Biochemist: The target is a bacterial RsbT co-antagonist protein RsbRD N-terminal domain-containing protein.

Target sequence: MSLTQSLAAKKQEILKSWFQTTVDSYPADTARFLKGQKDPFANPVGKATYQSLDALLDALATGAGRDAMASALDPILRIRAVQTFTPSMATSFVFSLKQIIRKHLPGRGSDADLDMGGLDRQIDEMAMAAFDIYVACREKIYELKATESRNQFFGSLKRAGLIVEAEADGPGF

Starting minibinder: GLSKEQKKKIKSQLKAAKAYKKLAKKKGLKKEAKQLKEIEDELKDMLEKDLDDIFNEVYQELIYTVAIVISQ

The predicted pose of the binder on its target:
Amino acid sequence: MSLTQSLAAKKQEILKSWFQTTVDSYPADTARFLKGQKDPFANPVGKATYQSLDALLDALATGAGRDAMASALDPILRIRAVQTFTPSMATSFVFSLKQIIRKHLPGRGSDADLDMGGLDRQIDEMAMAAFDIYVACREKIYELKATESRNQFFGSLKRAGLIVEAEADGPGF
Amino acid sequence: GLSKEQKKKIKSQLKAAKAYKKLAKKKGLKKEAKQLKEIEDELKDMLEKDLDDIFNEVYQELIYTVAIVISQ
């Protein structure tokens, strides 16, 4: 059985375990809610997290490139960037995948031809992509926070349609 | 206008906005509680006026505000 076939056969078990491990990085009460609230519109963080992990497993199983992994990572990392994680805690869910897959795939004796080294390299690439995306998100948040006190009033006016961004409505030089 | 599916989603999002607003108040998160009240009002306005042009924008505001509340 190929690595692609093995991952596809165990995808739902891996996804369930990966989701639980990923949300367990939150405080216990929050983790319990994210795991227990099944209405995706009442649990938007849980829904976005689950969808990102689902897409990441598909990308991993098909050998999809960095662009597919980045697209799948973006929603979960944007959420984590606005939360109170350290960078390592925000991205740690990617590293947990190596052990989760090993727990759900058959033992080495029964699947000796699986390319686990190639799988580890793909997960390492996913982790590097996650780092780049997280840093970019945090940089944008830091820029916005640095100007927030000056611009908090203008945010309300923009929502009401009373002003436009100065950089978007510059004079016609 | 809003489809029947979009109205069902907005009603569920409205229930979520109310619940997370209460949680934000319990946690002392005044800015987030105010934002969730604004989101609640936007969702009500969308239902009353059958507006579909800001649906995705309001949903994104809900996601990120909830993300902050649950992380505190």

Structural biologist: All structures and changes in binding here are computed, not measured.

Biochemist: What does the binder edit Q72E do?

Structural biologist: Q72, at the binder's tip, only grazes target T84. Predicted binding is essentially unchanged. Glutamate grazes T84 too, so its charge probably matters little. The starting design remains the parent.

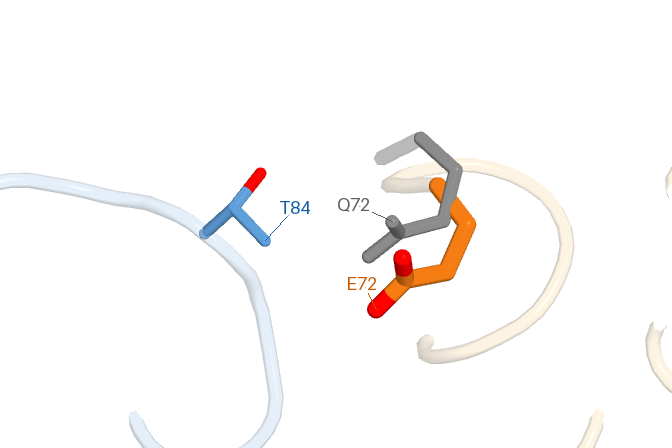
Q72E beside target T84, with the old side chain gray, the new one orange and target residues blue. Dashes in these pictures mark polar contacts in a single prediction; the text follows the consensus of the predictions, so the two can differ.

Biochemist: What about K9F/Q35V?

Structural biologist: K9, in the binder's first helix, rests against target F41; Q35, in the second, has no lasting contact. The modelled interaction stays about level, so neither edit is kept. The binder shifts and V35 meets target F154, but F9 leaves F41 and binder S12 loses its hydrogen bond to target D39. Gains and losses may cancel.

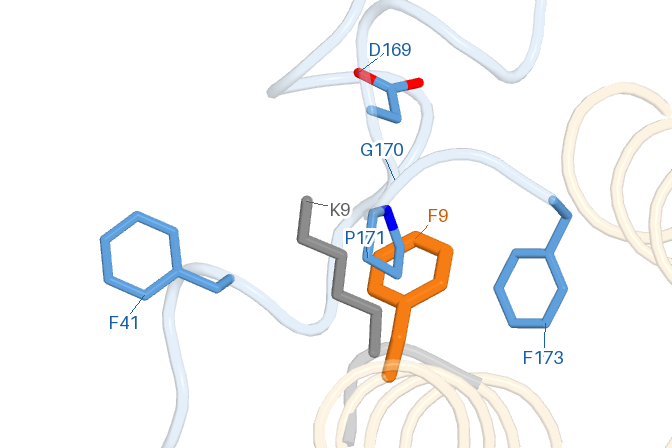
K9F with target F41, D169, P171 and F173.

Biochemist: And S12F/I70L?

Structural biologist: Besides bonding to D39, S12 touches target F41. I70, in the third helix, nestles against target T30, L34 and V45, with a backbone hydrogen bond to T30. The pair is predicted to weaken binding and is dropped. No reliable binding arrangement emerges; either the bulky ring or leucine's different branching could fit poorly.

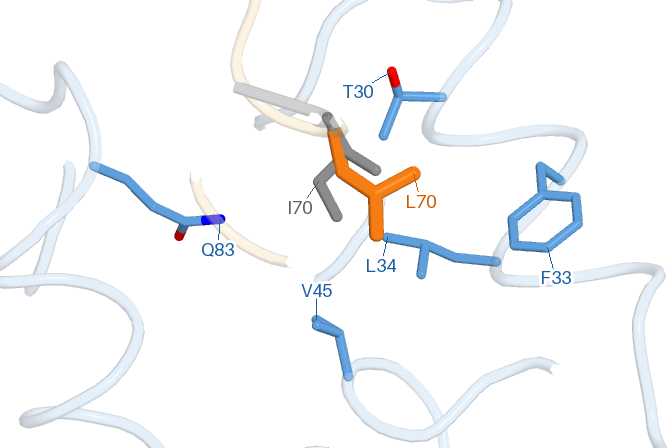
I70L among target T30, F33, L34, V45 and Q83.

Biochemist: How does Y20L fare?

Structural biologist: Y20, in the first helix, leans on target F33. The modelled interaction gets weaker, and tyrosine stays. The binder's placement becomes uncertain, suggesting that leucine's greasiness cannot replace the ring's reach or its hydroxyl.

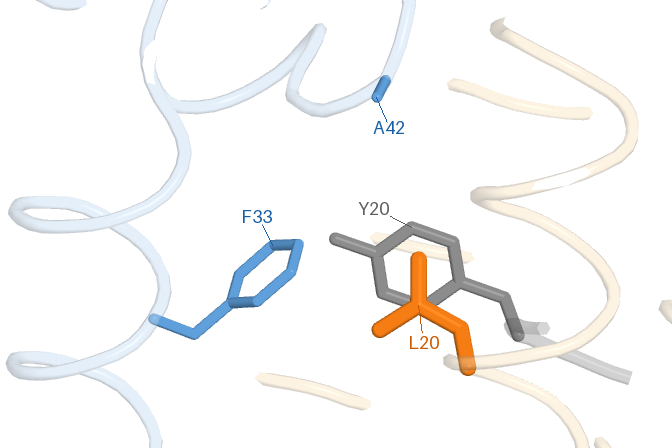
Y20L near target F33 and A42.

Biochemist: What happens with A16M/A67E?

Structural biologist: A16 touches target A42, while A67 sits against target Q83 and hydrogen-bonds to it through the backbone. Enlarging both is predicted to diminish binding, so the alanines remain. No dependable complex appears. Crowding is plausible, but I can't say at which site.

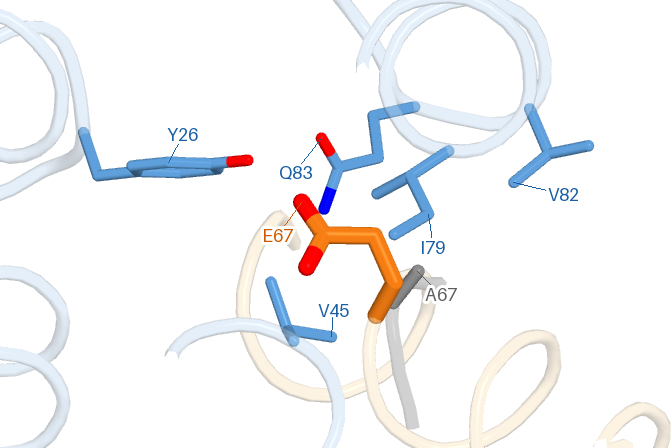
A67E laid onto the parent's pose, near target V45, I79, V82 and Q83.

Biochemist: And S12T alone?

Structural biologist: S12 contacts target D39 and F41. Predicted binding hardly moves, and the parent stands. Threonine keeps F41 but loses the D39 hydrogen bond. Binder A16 lets go of target A42, whose backbone now bonds to binder Y20. The D39 bond therefore looks replaceable.

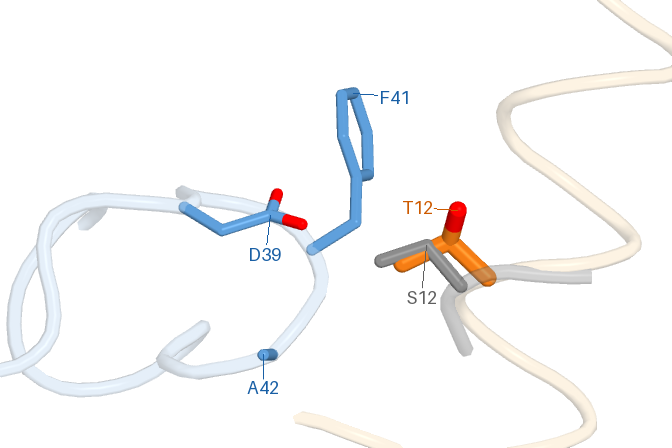
S12T beside target D39, F41 and A42.

Biochemist: What does E38L/S71D do?

Structural biologist: E38, in the second helix, has no regular partner on the target; S71, ending the third, touches target Q83. The edits are predicted to boost binding, and this design becomes the parent. D71 keeps Q83 and hydrogen-bonds to target T84, including its backbone, while binder K31 gains a salt bridge to target E148. A carboxylate suits backbone NH and hydroxyl donors, and L38 makes no lasting contact, but this design cannot separate their effects.

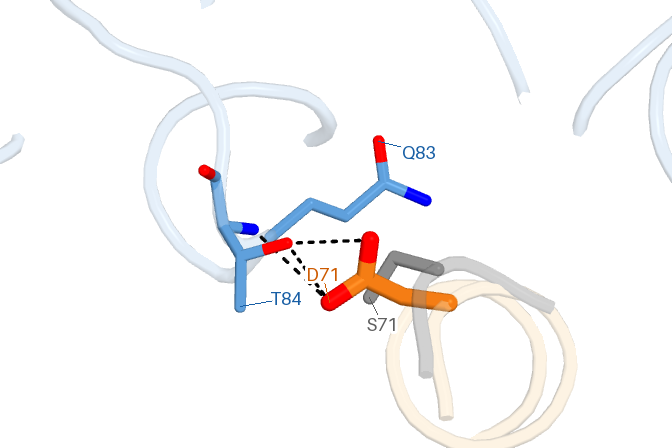
S71D beside target Q83 and T84.

Biochemist: What about I63L?

Structural biologist: I63, in the third helix, lies against target P44 and I79. The modelled interaction is much the same, so isoleucine stays. Leucine keeps those neighbours and adds target V45; this nonpolar patch seems to accept either shape.

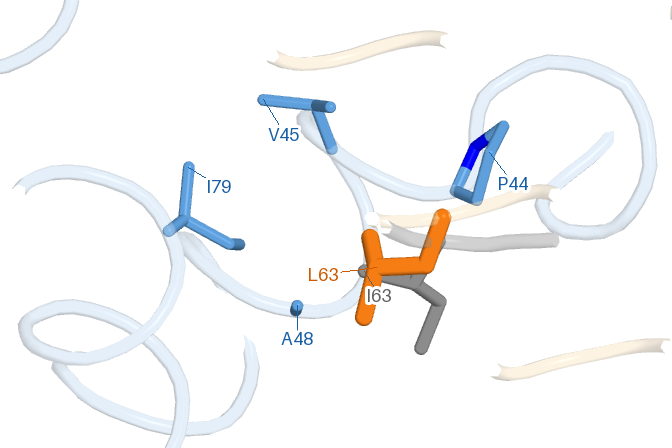
I63L among target P44, V45, A48 and I79.

Biochemist: And I70N/D71Q?

Structural biologist: I70 covers target T30, L34 and V45, and D71 holds Q83 and T84. The pair is predicted to weaken binding sharply and is discarded. No credible arrangement is found. Asparagine brings polarity to a greasy patch, and glutamine is longer than aspartate and uncharged; either could be responsible.

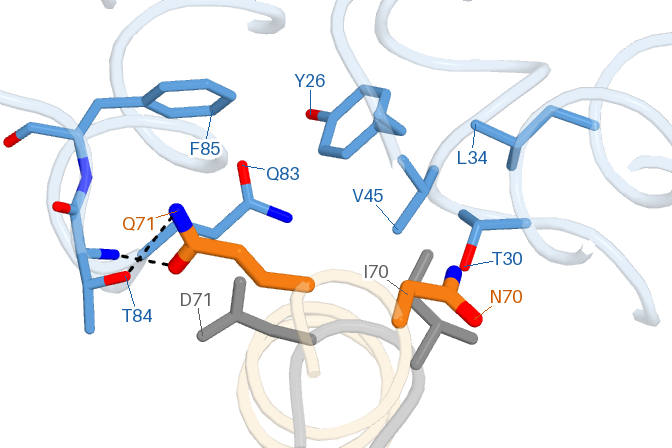
I70N/D71Q near target T30, L34, V45, Q83 and T84.

Biochemist: How does Q13F/L51N fare?

Structural biologist: Q13, in the first helix, touches target F41; L51, in a loop, has no persistent target contact. The modelled interaction gets stronger, and both edits carry forward. F13 meets F41 as the binder repositions, Y20 bonds to target A42's backbone, and the K31 salt bridge disappears. Pairing aromatic rings may help, though N51, still without target contact, could influence the loop.

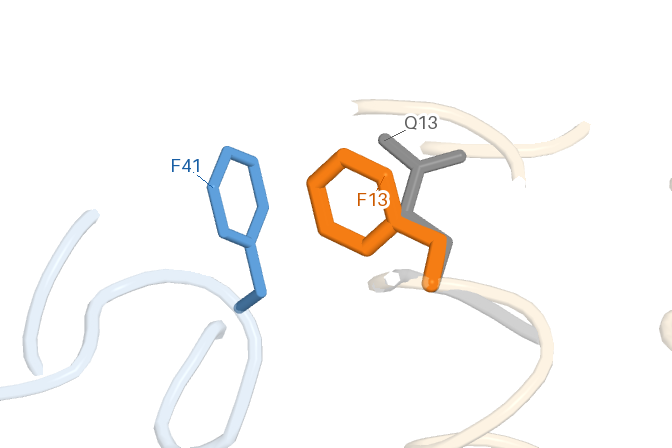
Q13F beside target F41, with the old binder laid onto the new pose.

Biochemist: What does D71S do?

Structural biologist: D71 touches target Q83 and hydrogen-bonds to T84. Restoring serine is predicted to diminish binding greatly, so aspartate stays. The binder moves, and S71 retains only Q83. This isolates position 71 and suggests that its grip on T84 matters.

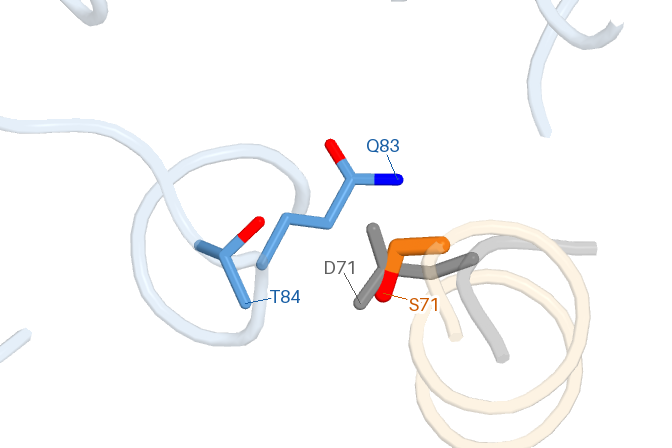
D71S beside target Q83 and T84.

Biochemist: What about Y20K/E61D?

Structural biologist: Y20 contacts target F33 and A42's backbone; E61, in the third helix, has no stable target contact. The modelled interaction gets much weaker, and the parent stands. As with Y20L, the placement is unreliable. Losing tyrosine is a likely cause, though aspartate also favors helices less than glutamate does.

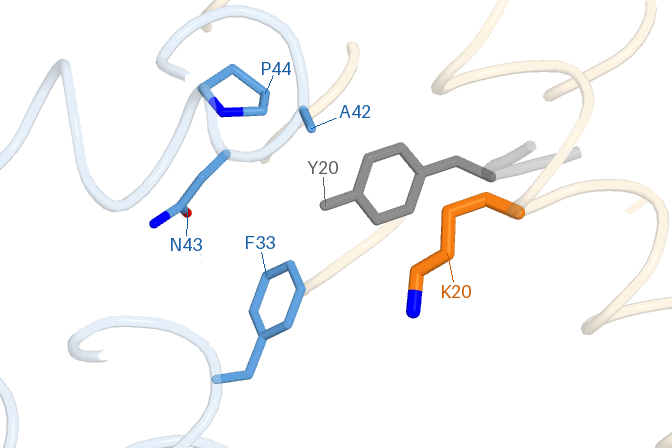
Y20K laid onto the parent's pose, near target F33, A42, N43 and P44.

Biochemist: And E61Y?

Structural biologist: E61 has no fixed target partner. The edit is predicted to weaken binding substantially and is dropped. Tyrosine finds no partner either, but the binder shifts, parting its Y64 from target I79 and its V66 from target P44. The contacts don't explain why it moves.

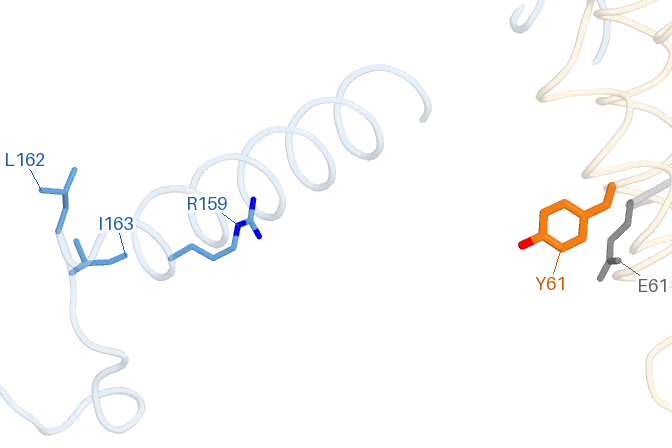
E61Y with target R159, L162 and I163.

Biochemist: What happens with I68Q/Q72K?

Structural biologist: I68, in the third helix, presses on target V82, and Q72 brushes T84. The pair is predicted to diminish binding markedly, so neither is kept. The binder shifts, bringing its L62 against target P44, but Q68 only skims target V82 and F154, and K72 loses touch. I suspect the lost hydrophobic contact, although lysine's effect isn't separated.

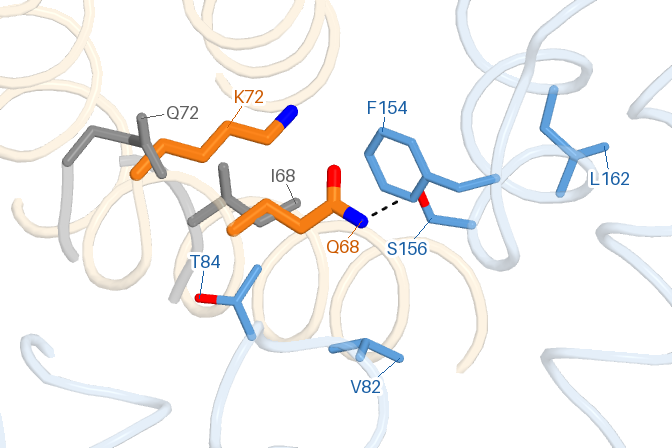
I68Q/Q72K with target V82, T84 and F154.

Biochemist: How about L62H?

Structural biologist: L62, in the third helix, makes only glancing contact with target P44. The edit is predicted to strengthen binding greatly, giving a new parent. Histidine lies against P44 and hydrogen-bonds to target F41's backbone, which leucine's side chain cannot do. The binder resettles: its A16 and F55 reach F41 and Y20 leans on target A42, while V66 leaves target V45 and I70 leaves T30. A firmer hold on the F41 loop apparently outweighs those losses.

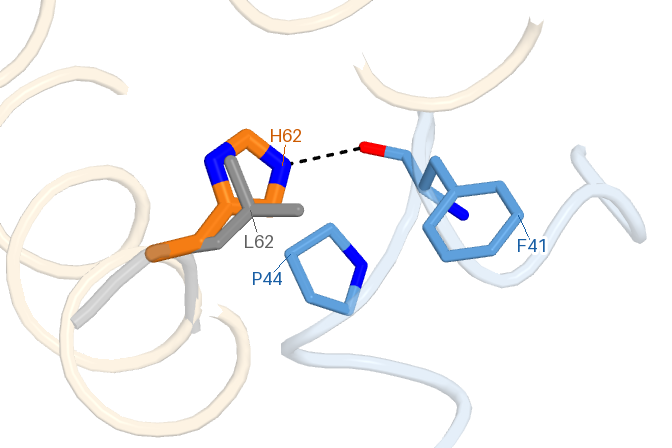
L62H beside target F41 and P44.

Biochemist: And F13Y/V66L?

Structural biologist: F13 touches target F41, and V66, in the third helix, touches P44. The modelled interaction gets far weaker, so both edits are dropped. The new residues keep those partners, but binder S12 loses F41, A16 trades F41 for A42, and I63 loses target A48. Either added bulk could disturb a close fit.

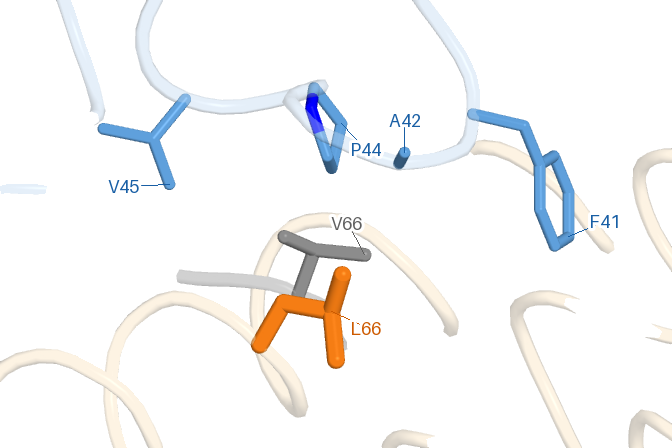
V66L near target F41, A42, P44 and V45.

Biochemist: What does A67K do?

Structural biologist: A67 lies against target Q83, its backbone hydrogen-bonded to that residue. Lysine is predicted to weaken binding severely, and alanine stays. K67 meets target I79 and V82 instead, the binder shifts, and its I68 loses V82. As A16M/A67E also suggests, there may be little room for a long, charged side chain here.

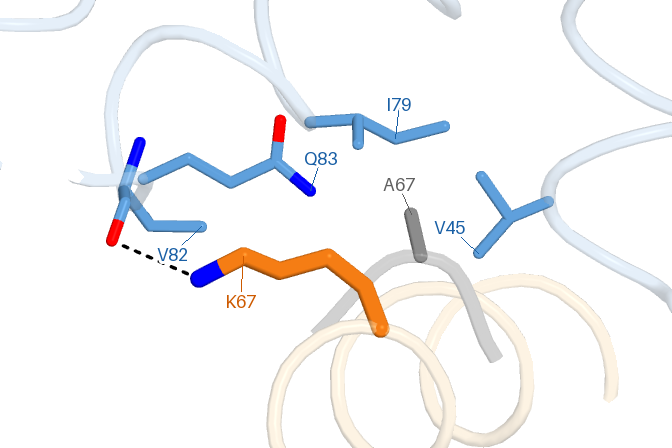
A67K among target V45, I79, V82 and Q83.

Biochemist: Which design is best overall?

Structural biologist: The one carrying Q13F/E38L/L51N/L62H/S71D. It has a confidently modelled interface and is predicted to bind far more strongly than the start.

Its sequence: GLSKEQKKKIKSFLKAAKAYKKLAKKKGLKKEAKQLKLIEDELKDMLEKDNDDIFNEVYQEHIYTVAIVIDQ

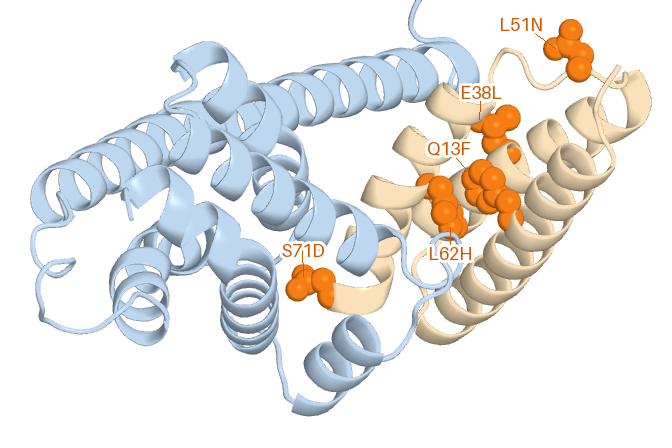
The final complex, with the target pale blue, the binder pale orange and side chains that differ from the start as orange spheres.

Biochemist: So what does this target want from a binder?

Structural biologist: The predictions favor a close hold on the target's P40–P44 stretch. Binder K9, S12, F13, A16, F55 and Y59 surround target F41, while Y20, Y59 and H62 hydrogen-bond to the target backbone at A42, P40 and F41, respectively. Rings that both pack and hydrogen-bond seem well suited, with the clearest evidence for histidine at 62 and tyrosine at 20.

Along the binder's third helix, they favor hydrophobic side chains: isoleucine or leucine at 63, Y64 against target R78 and I79, V66 against P44, I68 against V82 and I70 against V45. Position 67 appears to need a small residue beside target Q83, and 71 an aspartate to bond with T84. Binder K31 also pairs with target E148, though an earlier design improves while losing that bridge.

The predictions argue against leucine or lysine at 20, long charged residues at 67, serine at 71 and tyrosine at 61, despite that position's lack of target contact. Polar residues at 68 or 70 and extra bulk at 13, 16 or 66 also look risky, but that evidence comes only from paired edits.